Reshaping a minibinder for heat shock protein HspQ

The target is the bacterial heat shock protein HspQ: MKEAKYFLGQIVHHKLFNYRGVIYDVDFEFRGGEEWYEKVARSRPAKNQPWYHVLVDNASHQTYVAECNLMVSQNKQRIHNPMVDYYFDDFENGVYSLHVMKN

The starting design is a helical minibinder of 81 residues: MSEEEVEEVLKEIRKTAEKYTDDPELVEKVVETSRIIFGLYARKASIEELEKAFKKLRELLAKVFGGDKAKVTAFGIKHFA

Co-folded model of the target and the binder:
Amino acid sequence: MKEAKYFLGQIVHHKLFNYRGVIYDVDFEFRGGEEWYEKVARSRPAKNQPWYHVLVDNASHQTYVAECNLMVSQNKQRIHNPMVDYYFDDFENGVYSLHVMKN
Amino acid sequence: MSEEEVEEVLKEIRKTAEKYTDDPELVEKVVETSRIIFGLYARKASIEELEKAFKKLRELLAKVFGGDKAKVTAFGIKHFA
Repeated sequence: MKEAKYFLGQIVHHKLFNYRGVIYDVDFEFRGGEEWYEKVARSRPAKNQPWYHVLVDNASHQTYVAECNLMVSQNKQRIHNPMVDYYFDDFENGVYSLHVMKN
Repeated sequence: MSEEEVEEVLKEIRKTAEKYTDDPELVEKVVETSRIIFGLYARKASIEELEKAFKKLRELLAKVFGGDKAKVTAFGIKHFA
């Protein structure tokens, strides 16, 4: 069983590109296409680990990132990305939350 | 990546850096550091080695983009992700 280290709504930091982002979806192993992997995942992170969909801070796009390239962000400030409000309703103690658990 | 694919990406990297700086020595340092990173990818270097190389690249790109951290991050994602 591949256990994810990070969770939906968690703010993370990319070790190589030095950006923050918020996780809005997780695959417990690589679910991208082989063409994408060959062209875009140039560091060739292992496919047999969790891969995360991340909304990039101070940007309008998202990335798809292997767990090994992420760490917990020490900076817990809000993520500035126009898609954040599409995925999350609330932000408390450095963590974004989804609609579903408010009731 | 093949050697030809690396050279095509390095040409694009050079073109991008030349848009933002007239300093040819800085452009060559960006290209050289980028070439080193692709070499690290090819030999599956550790995350620690990669972190060091990317730190050097980000320092050079800060000079290229005049301190614009968003452009530095976008450059890394575009060419190295």

Every structure and binding outcome here is a computational prediction, and none comes from an experiment.

The site on HspQ has a hydrophobic center, formed by the loop residues L16 and F17, with K15 and the strand residues N18, Y19 and T63 nearby. The binder's third helix lies along target K15 through N18, and its fourth covers F17, Y19 and T63. Another target loop, carrying A41, R42 and S43, meets the binder's second helix and both ends of its chain. Each variant makes its swaps in the binder and is compared with the running best, which at first is the starting design.

1. F80Q is predicted to bind worse. F80, near the end of helix 4, rests against target F17, and with glutamine in its place the binder has no reliably modelled position on the target. A polar amide is probably a poor substitute for an aromatic ring beside this hydrophobic residue.

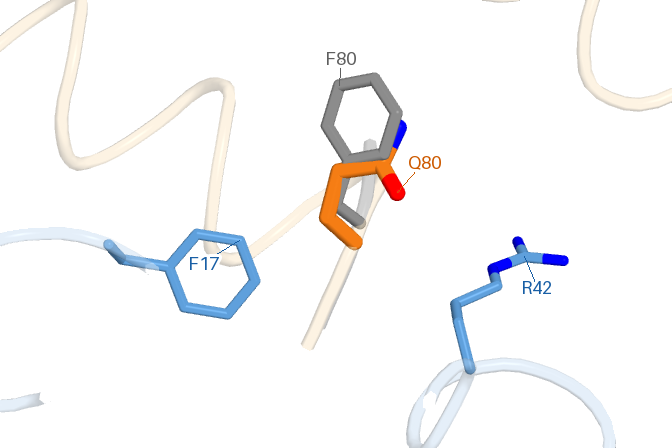
F80Q is shown with the old side chain in gray, the new one in orange, and target F17 and R42 in blue. Here and below, any dashes link polar atoms that lie close in one sampled model; the text follows the consensus of the predictions, so the two can differ.

2. With Y41E + I77S, the modelled interaction gets weaker. Y41 on helix 2 lies against target R42 and S43, while I77 on helix 4 fits among target F17, Y19 and T63. Both swaps trade bulk for polarity, and the resulting complex is uncertain. Either or both could be responsible.

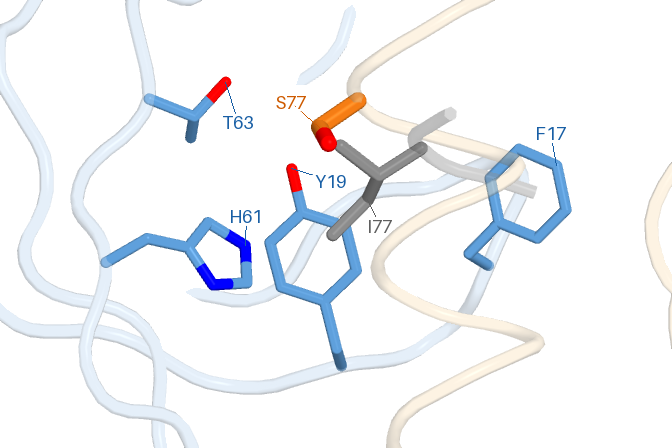
The I77S swap is drawn with target F17, Y19, H61 and T63.

3. D68N is predicted to be neutral. This position sits in a binder loop, where neither aspartate nor asparagine keeps a lasting contact with HspQ. Removing the charge seems to matter little there, and the starting design remains the running best.

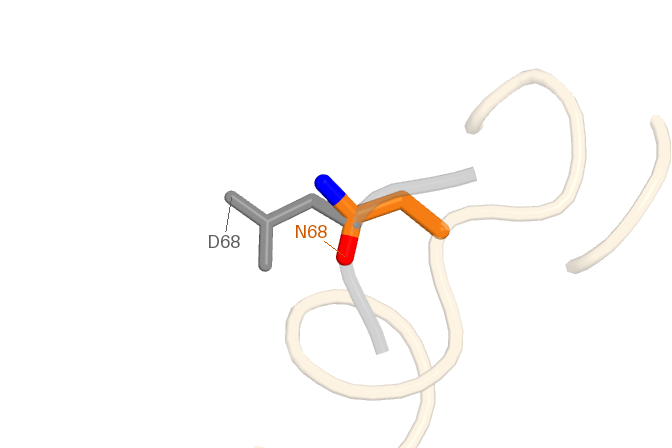
D68N appears with no target residue near enough to draw.

4. T73Y is computed to be unfavorable. T73 on helix 4 contacts target Y19, and once it becomes tyrosine the binder cannot be placed with confidence. The larger ring may be hard to accommodate among its present neighbors, though there is no dependable structure to show this.

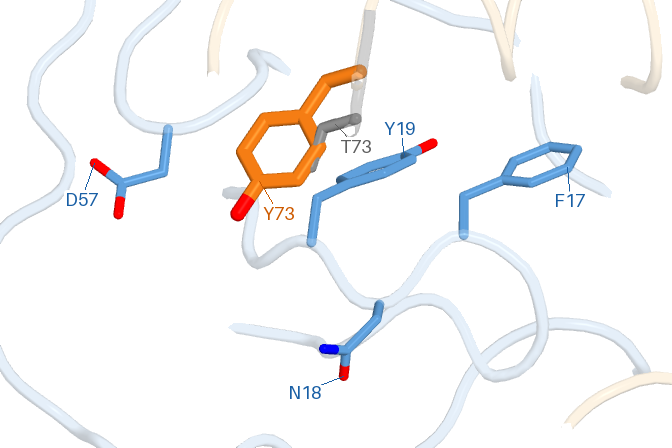
T73Y is shown alongside target F17, N18, Y19 and D57.

5. I47M + A70E is predicted to bind far better. On helix 3, methionine keeps isoleucine's contacts with target K15 and L16, using a longer, more flexible chain. On helix 4, glutamate reaches target N58, where alanine has no steady partner. Binder A81 meanwhile loses its contact with target F17 and a backbone hydrogen bond with R42. Neither swap can take the credit alone, and both enter the running best.

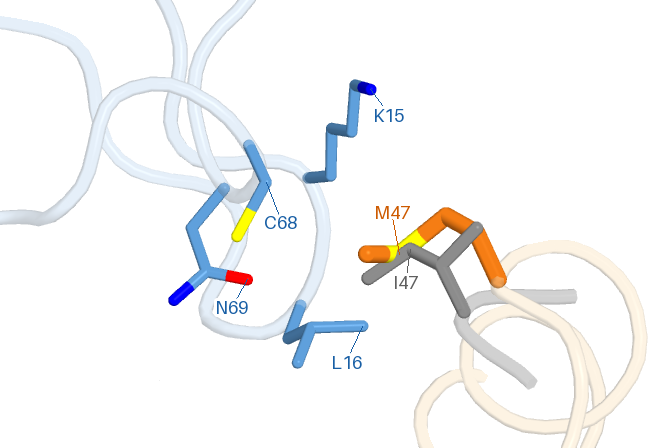
The I47M swap is drawn with target K15, L16, C68 and N69.

6. M47E is predicted to weaken binding greatly. Methionine lies against target K15 and L16, whereas the glutamate variant has no trustworthy bound arrangement. An acid might seem a natural partner for lysine, but the result suggests that nonpolar contact with the leucine and the lysine's carbon chain matters more.

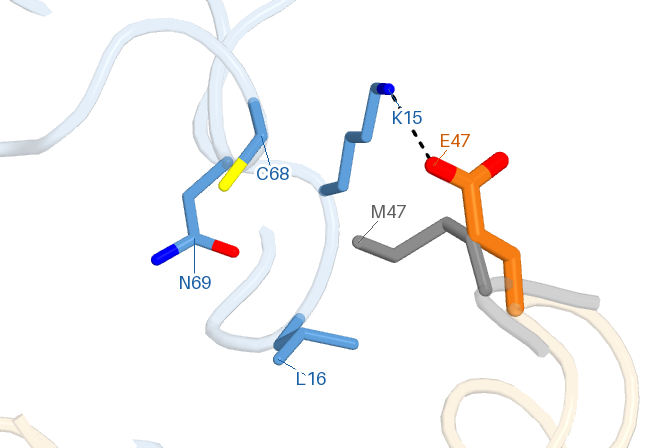
M47E is shown near target K15, L16, C68 and N69.

7. F54I is computed to be highly unfavorable. F54 extends from helix 3 onto target L16 and F17, and with isoleucine the binder's placement becomes uncertain. Being hydrophobic is apparently not enough here: a smaller, branched side chain probably cannot match the reach and flat face of the ring.

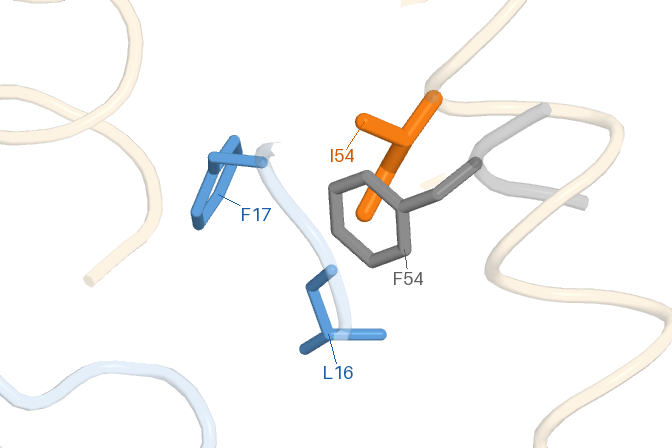
F54I appears beside target L16 and F17.

8. Y41Q makes the modelled interaction much weaker. The tyrosine leans on target R42 and S43, and glutamine leaves the complex poorly defined. Glutamine can still form hydrogen bonds, so the missing feature is likely the broad aromatic surface, which often suits a neighboring arginine.

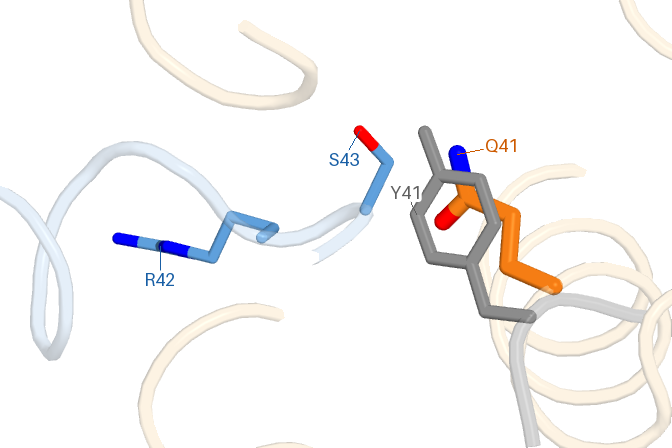
Y41Q is drawn with target R42 and S43.

9. F38D is predicted to be strongly deleterious. F38 on helix 2 only grazes target R42, while aspartate forms a salt bridge with it. Binder R58, E70 and F80 also gain contacts with target F17, A59 and R42, respectively. These gains do not explain the result. The phenylalanine may support the binder's own fold, or the new charge may be costly to take out of water.

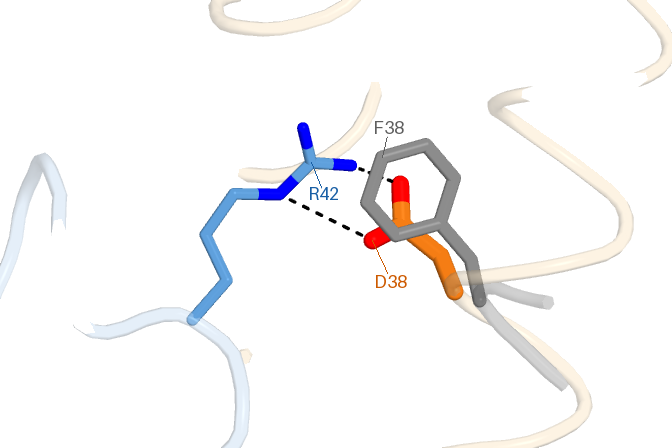
F38D is shown next to target R42.

10. Y41S + I77M is predicted to bind far worse. Serine removes the ring that meets target R42 and S43, and methionine reshapes the side chain that meets target F17, Y19 and T63. No dependable complex emerges. Losing the tyrosine could be enough, given Y41Q, so the effect of methionine itself stays unknown.

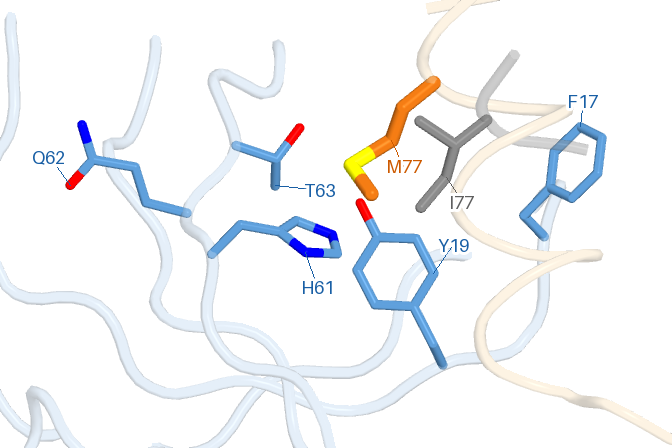
The I77M swap appears with target F17, Y19, H61, Q62 and T63.

11. M47R is computed to be very unfavorable. Arginine puts a large charged group where methionine touches target K15 and L16, and the binder no longer settles convincingly on the site. Repulsion from K15 might contribute, but since glutamate also fares badly, the loss of a nonpolar side chain is the simpler reading.

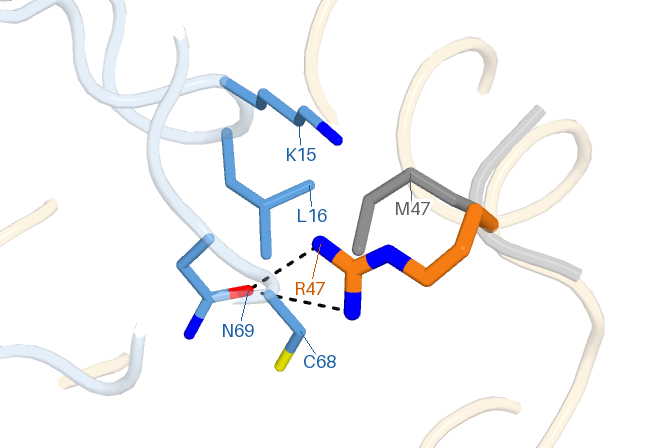
M47R is drawn near target K15, L16, C68 and N69.

12. H79D is predicted to weaken binding sharply. H79 on helix 4 hydrogen bonds to target R42 through its backbone, and the aspartate variant cannot be reliably positioned. That bond does not directly involve the side chain, so the cause is unclear. Aspartate may unsettle the end of the helix, where a negative charge is generally unwelcome.

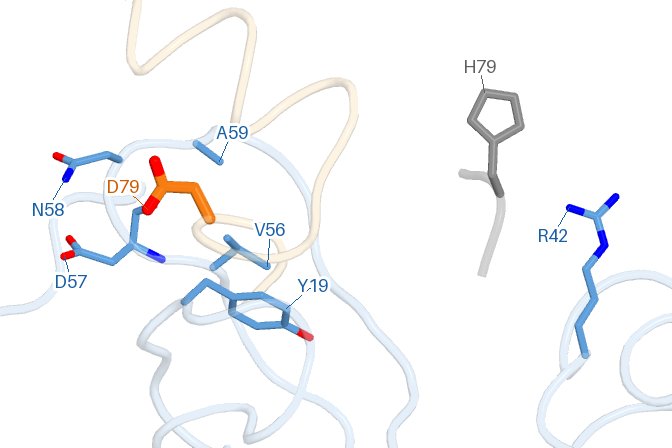
The H79D variant is laid onto the earlier design's pose, with target Y19, R42, V56, D57, N58 and A59.

13. E70R leaves the modelled interaction about as strong as before. Arginine keeps glutamate's contact with target N58 and adds a hydrogen bond to that residue's backbone. Opposite charges do similarly well, which suggests that the sign of the charge matters little here. The running best keeps E70.

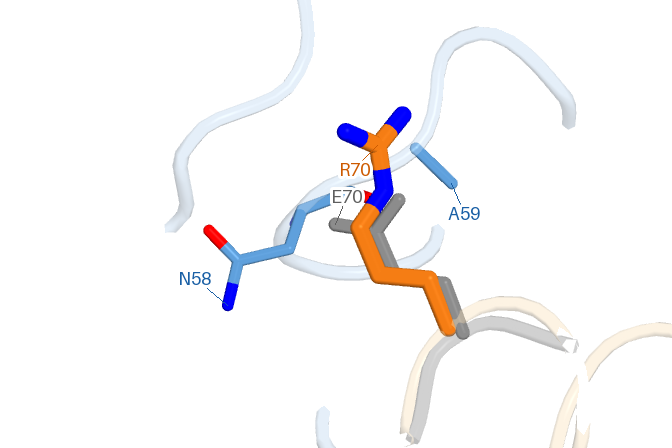
E70R is shown with target N58 and A59.

14. G76L is predicted to strengthen binding. Glycine on helix 4 hardly reaches target F17, but leucine sits against the ring, and binder R58 gains a contact with it too. The added side chain plausibly covers more of the hydrophobic center, and leucine also favors a helix more than glycine does. L76 joins the running best.

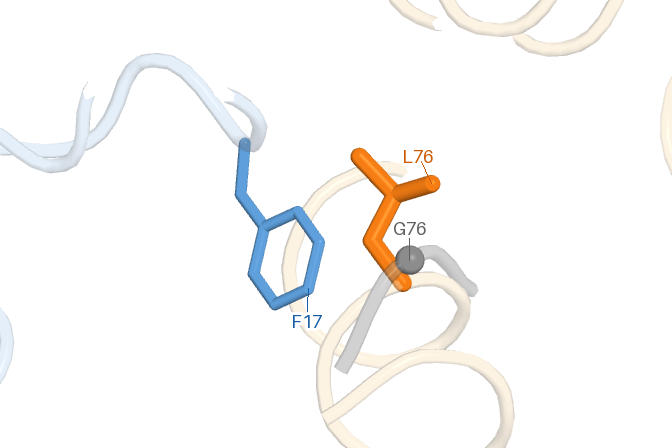
G76L appears beside target F17.

15. T73Y + I77H is predicted to bind about equally well. Tyrosine keeps threonine's contact with target Y19 and extends to V56, while histidine retains target T63 but gives up F17 and Y19. Binder E70 adds a hydrogen bond to the backbone of target S60. Gains and losses may cancel. T73Y alone is unfavorable in the starting design, so its effect seems to depend on its surroundings. Neither swap is kept.

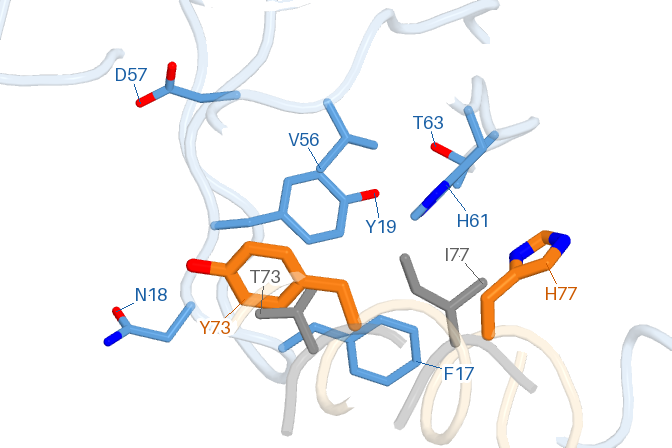
T73Y + I77H is drawn with target F17, N18, Y19, V56, D57, H61 and T63.

16. With E70D + L76I, the modelled interaction gets far weaker. E70 by now only brushes target N58 and A59, and the shorter aspartate brushes just N58. Isoleucine still meets target F17, but binder R58 and I77 lose that ring, and binder K78 loses a backbone hydrogen bond to target R42. Isoleucine's branch near the backbone may disturb the fit, though the two swaps cannot be separated.

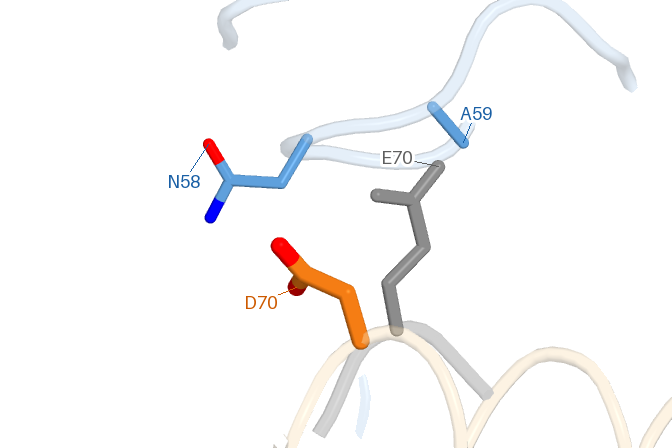
The E70D swap is shown near target N58 and A59.

17. M47N is predicted to be deleterious. Asparagine holds neither of methionine's contacts with target K15 and L16, and a new contact between binder E51 and target L16 apparently does not compensate. Even without a charge, a short polar side chain seems ill suited to this spot.

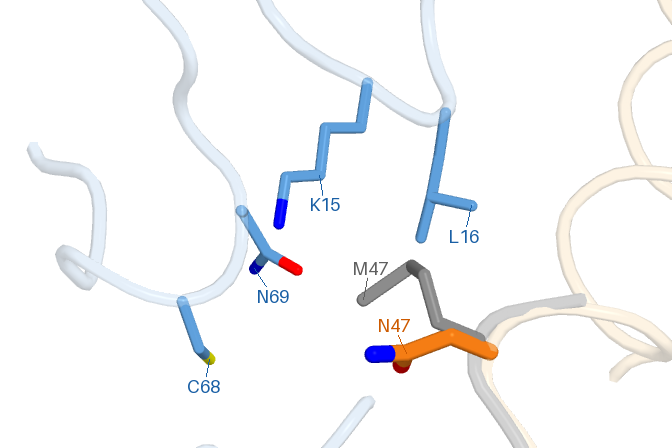
M47N appears with target K15, L16, C68 and N69.

18. H79F is computed to be neutral. The backbone hydrogen bond to target R42 survives, and binder E51 gains a contact with target L16. Set beside H79D, this suggests that the position accepts another ring more readily than a short acid. The running best keeps histidine.

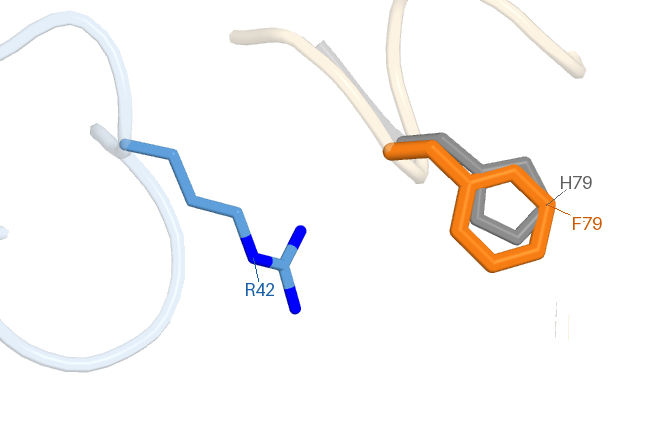
H79F is drawn next to target R42.

19. E51Q is predicted to bind better. Both glutamate and glutamine make only glancing contact with target K15 and L16 from helix 3, so the contacts do not account for the gain. A neutral amide may be easier to hold at the rim of a hydrophobic patch. Q51 is carried forward.

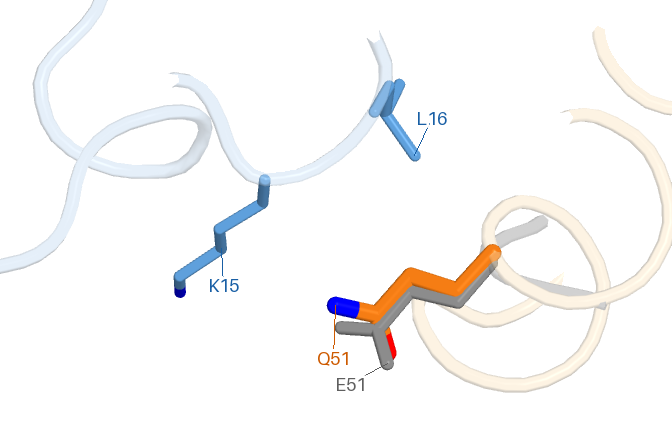
E51Q is shown beside target K15 and L16.

The best design overall carries I47M + E51Q + A70E + G76L, has a confidently modelled interface, and is predicted to bind far better than the start: MSEEEVEEVLKEIRKTAEKYTDDPELVEKVVETSRIIFGLYARKASMEELQKAFKKLRELLAKVFGGDKEKVTAFLIKHFA

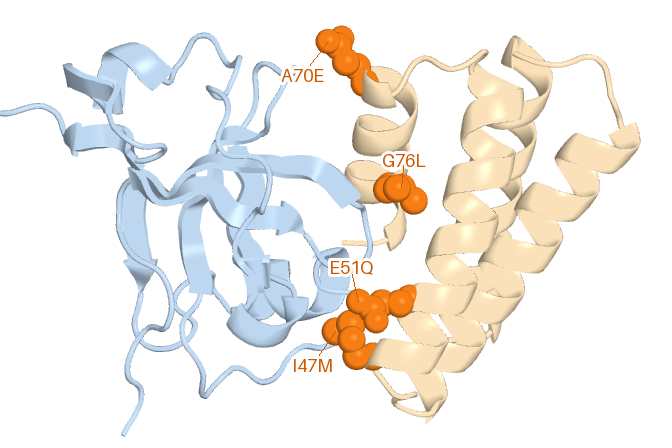
The whole final complex shows the target in pale blue, the binder in pale orange, and the side chains that differ from the start as orange spheres.

The predictions favor a binder that covers HspQ's L16 and F17 with well-fitted hydrophobic side chains. Binder M47, L50 and F54 cover target L16, while F54, L76, I77 and F80 surround target F17. Single swaps support phenylalanine over isoleucine at 54 and over glutamine at 80, leucine over glycine at 76, and methionine over charged or polar residues at 47. Binder R58 adds a hydrogen bond to the backbone of target L16, although neither it nor L50 is tested by a swap.

Near target R42 and S43, the predictions favor rings on the binder: tyrosine at 41, phenylalanine at 38, and either histidine or phenylalanine at 79. The backbone of the binder's C-terminal end supplies hydrogen bonds to this loop. At the edges of the interface, binder position 70 accepts a long side chain of either charge, and position 51 does better with glutamine than with glutamate.

The swaps to avoid, by these predictions, are those that put polar groups at binder positions 47 or 80, remove the rings at 41 or 54, or introduce aspartate at 38 or 79. The target's K15 and R42 may look like invitations to add acids, but the modelled interface appears to depend more on nonpolar fit than on charge pairing.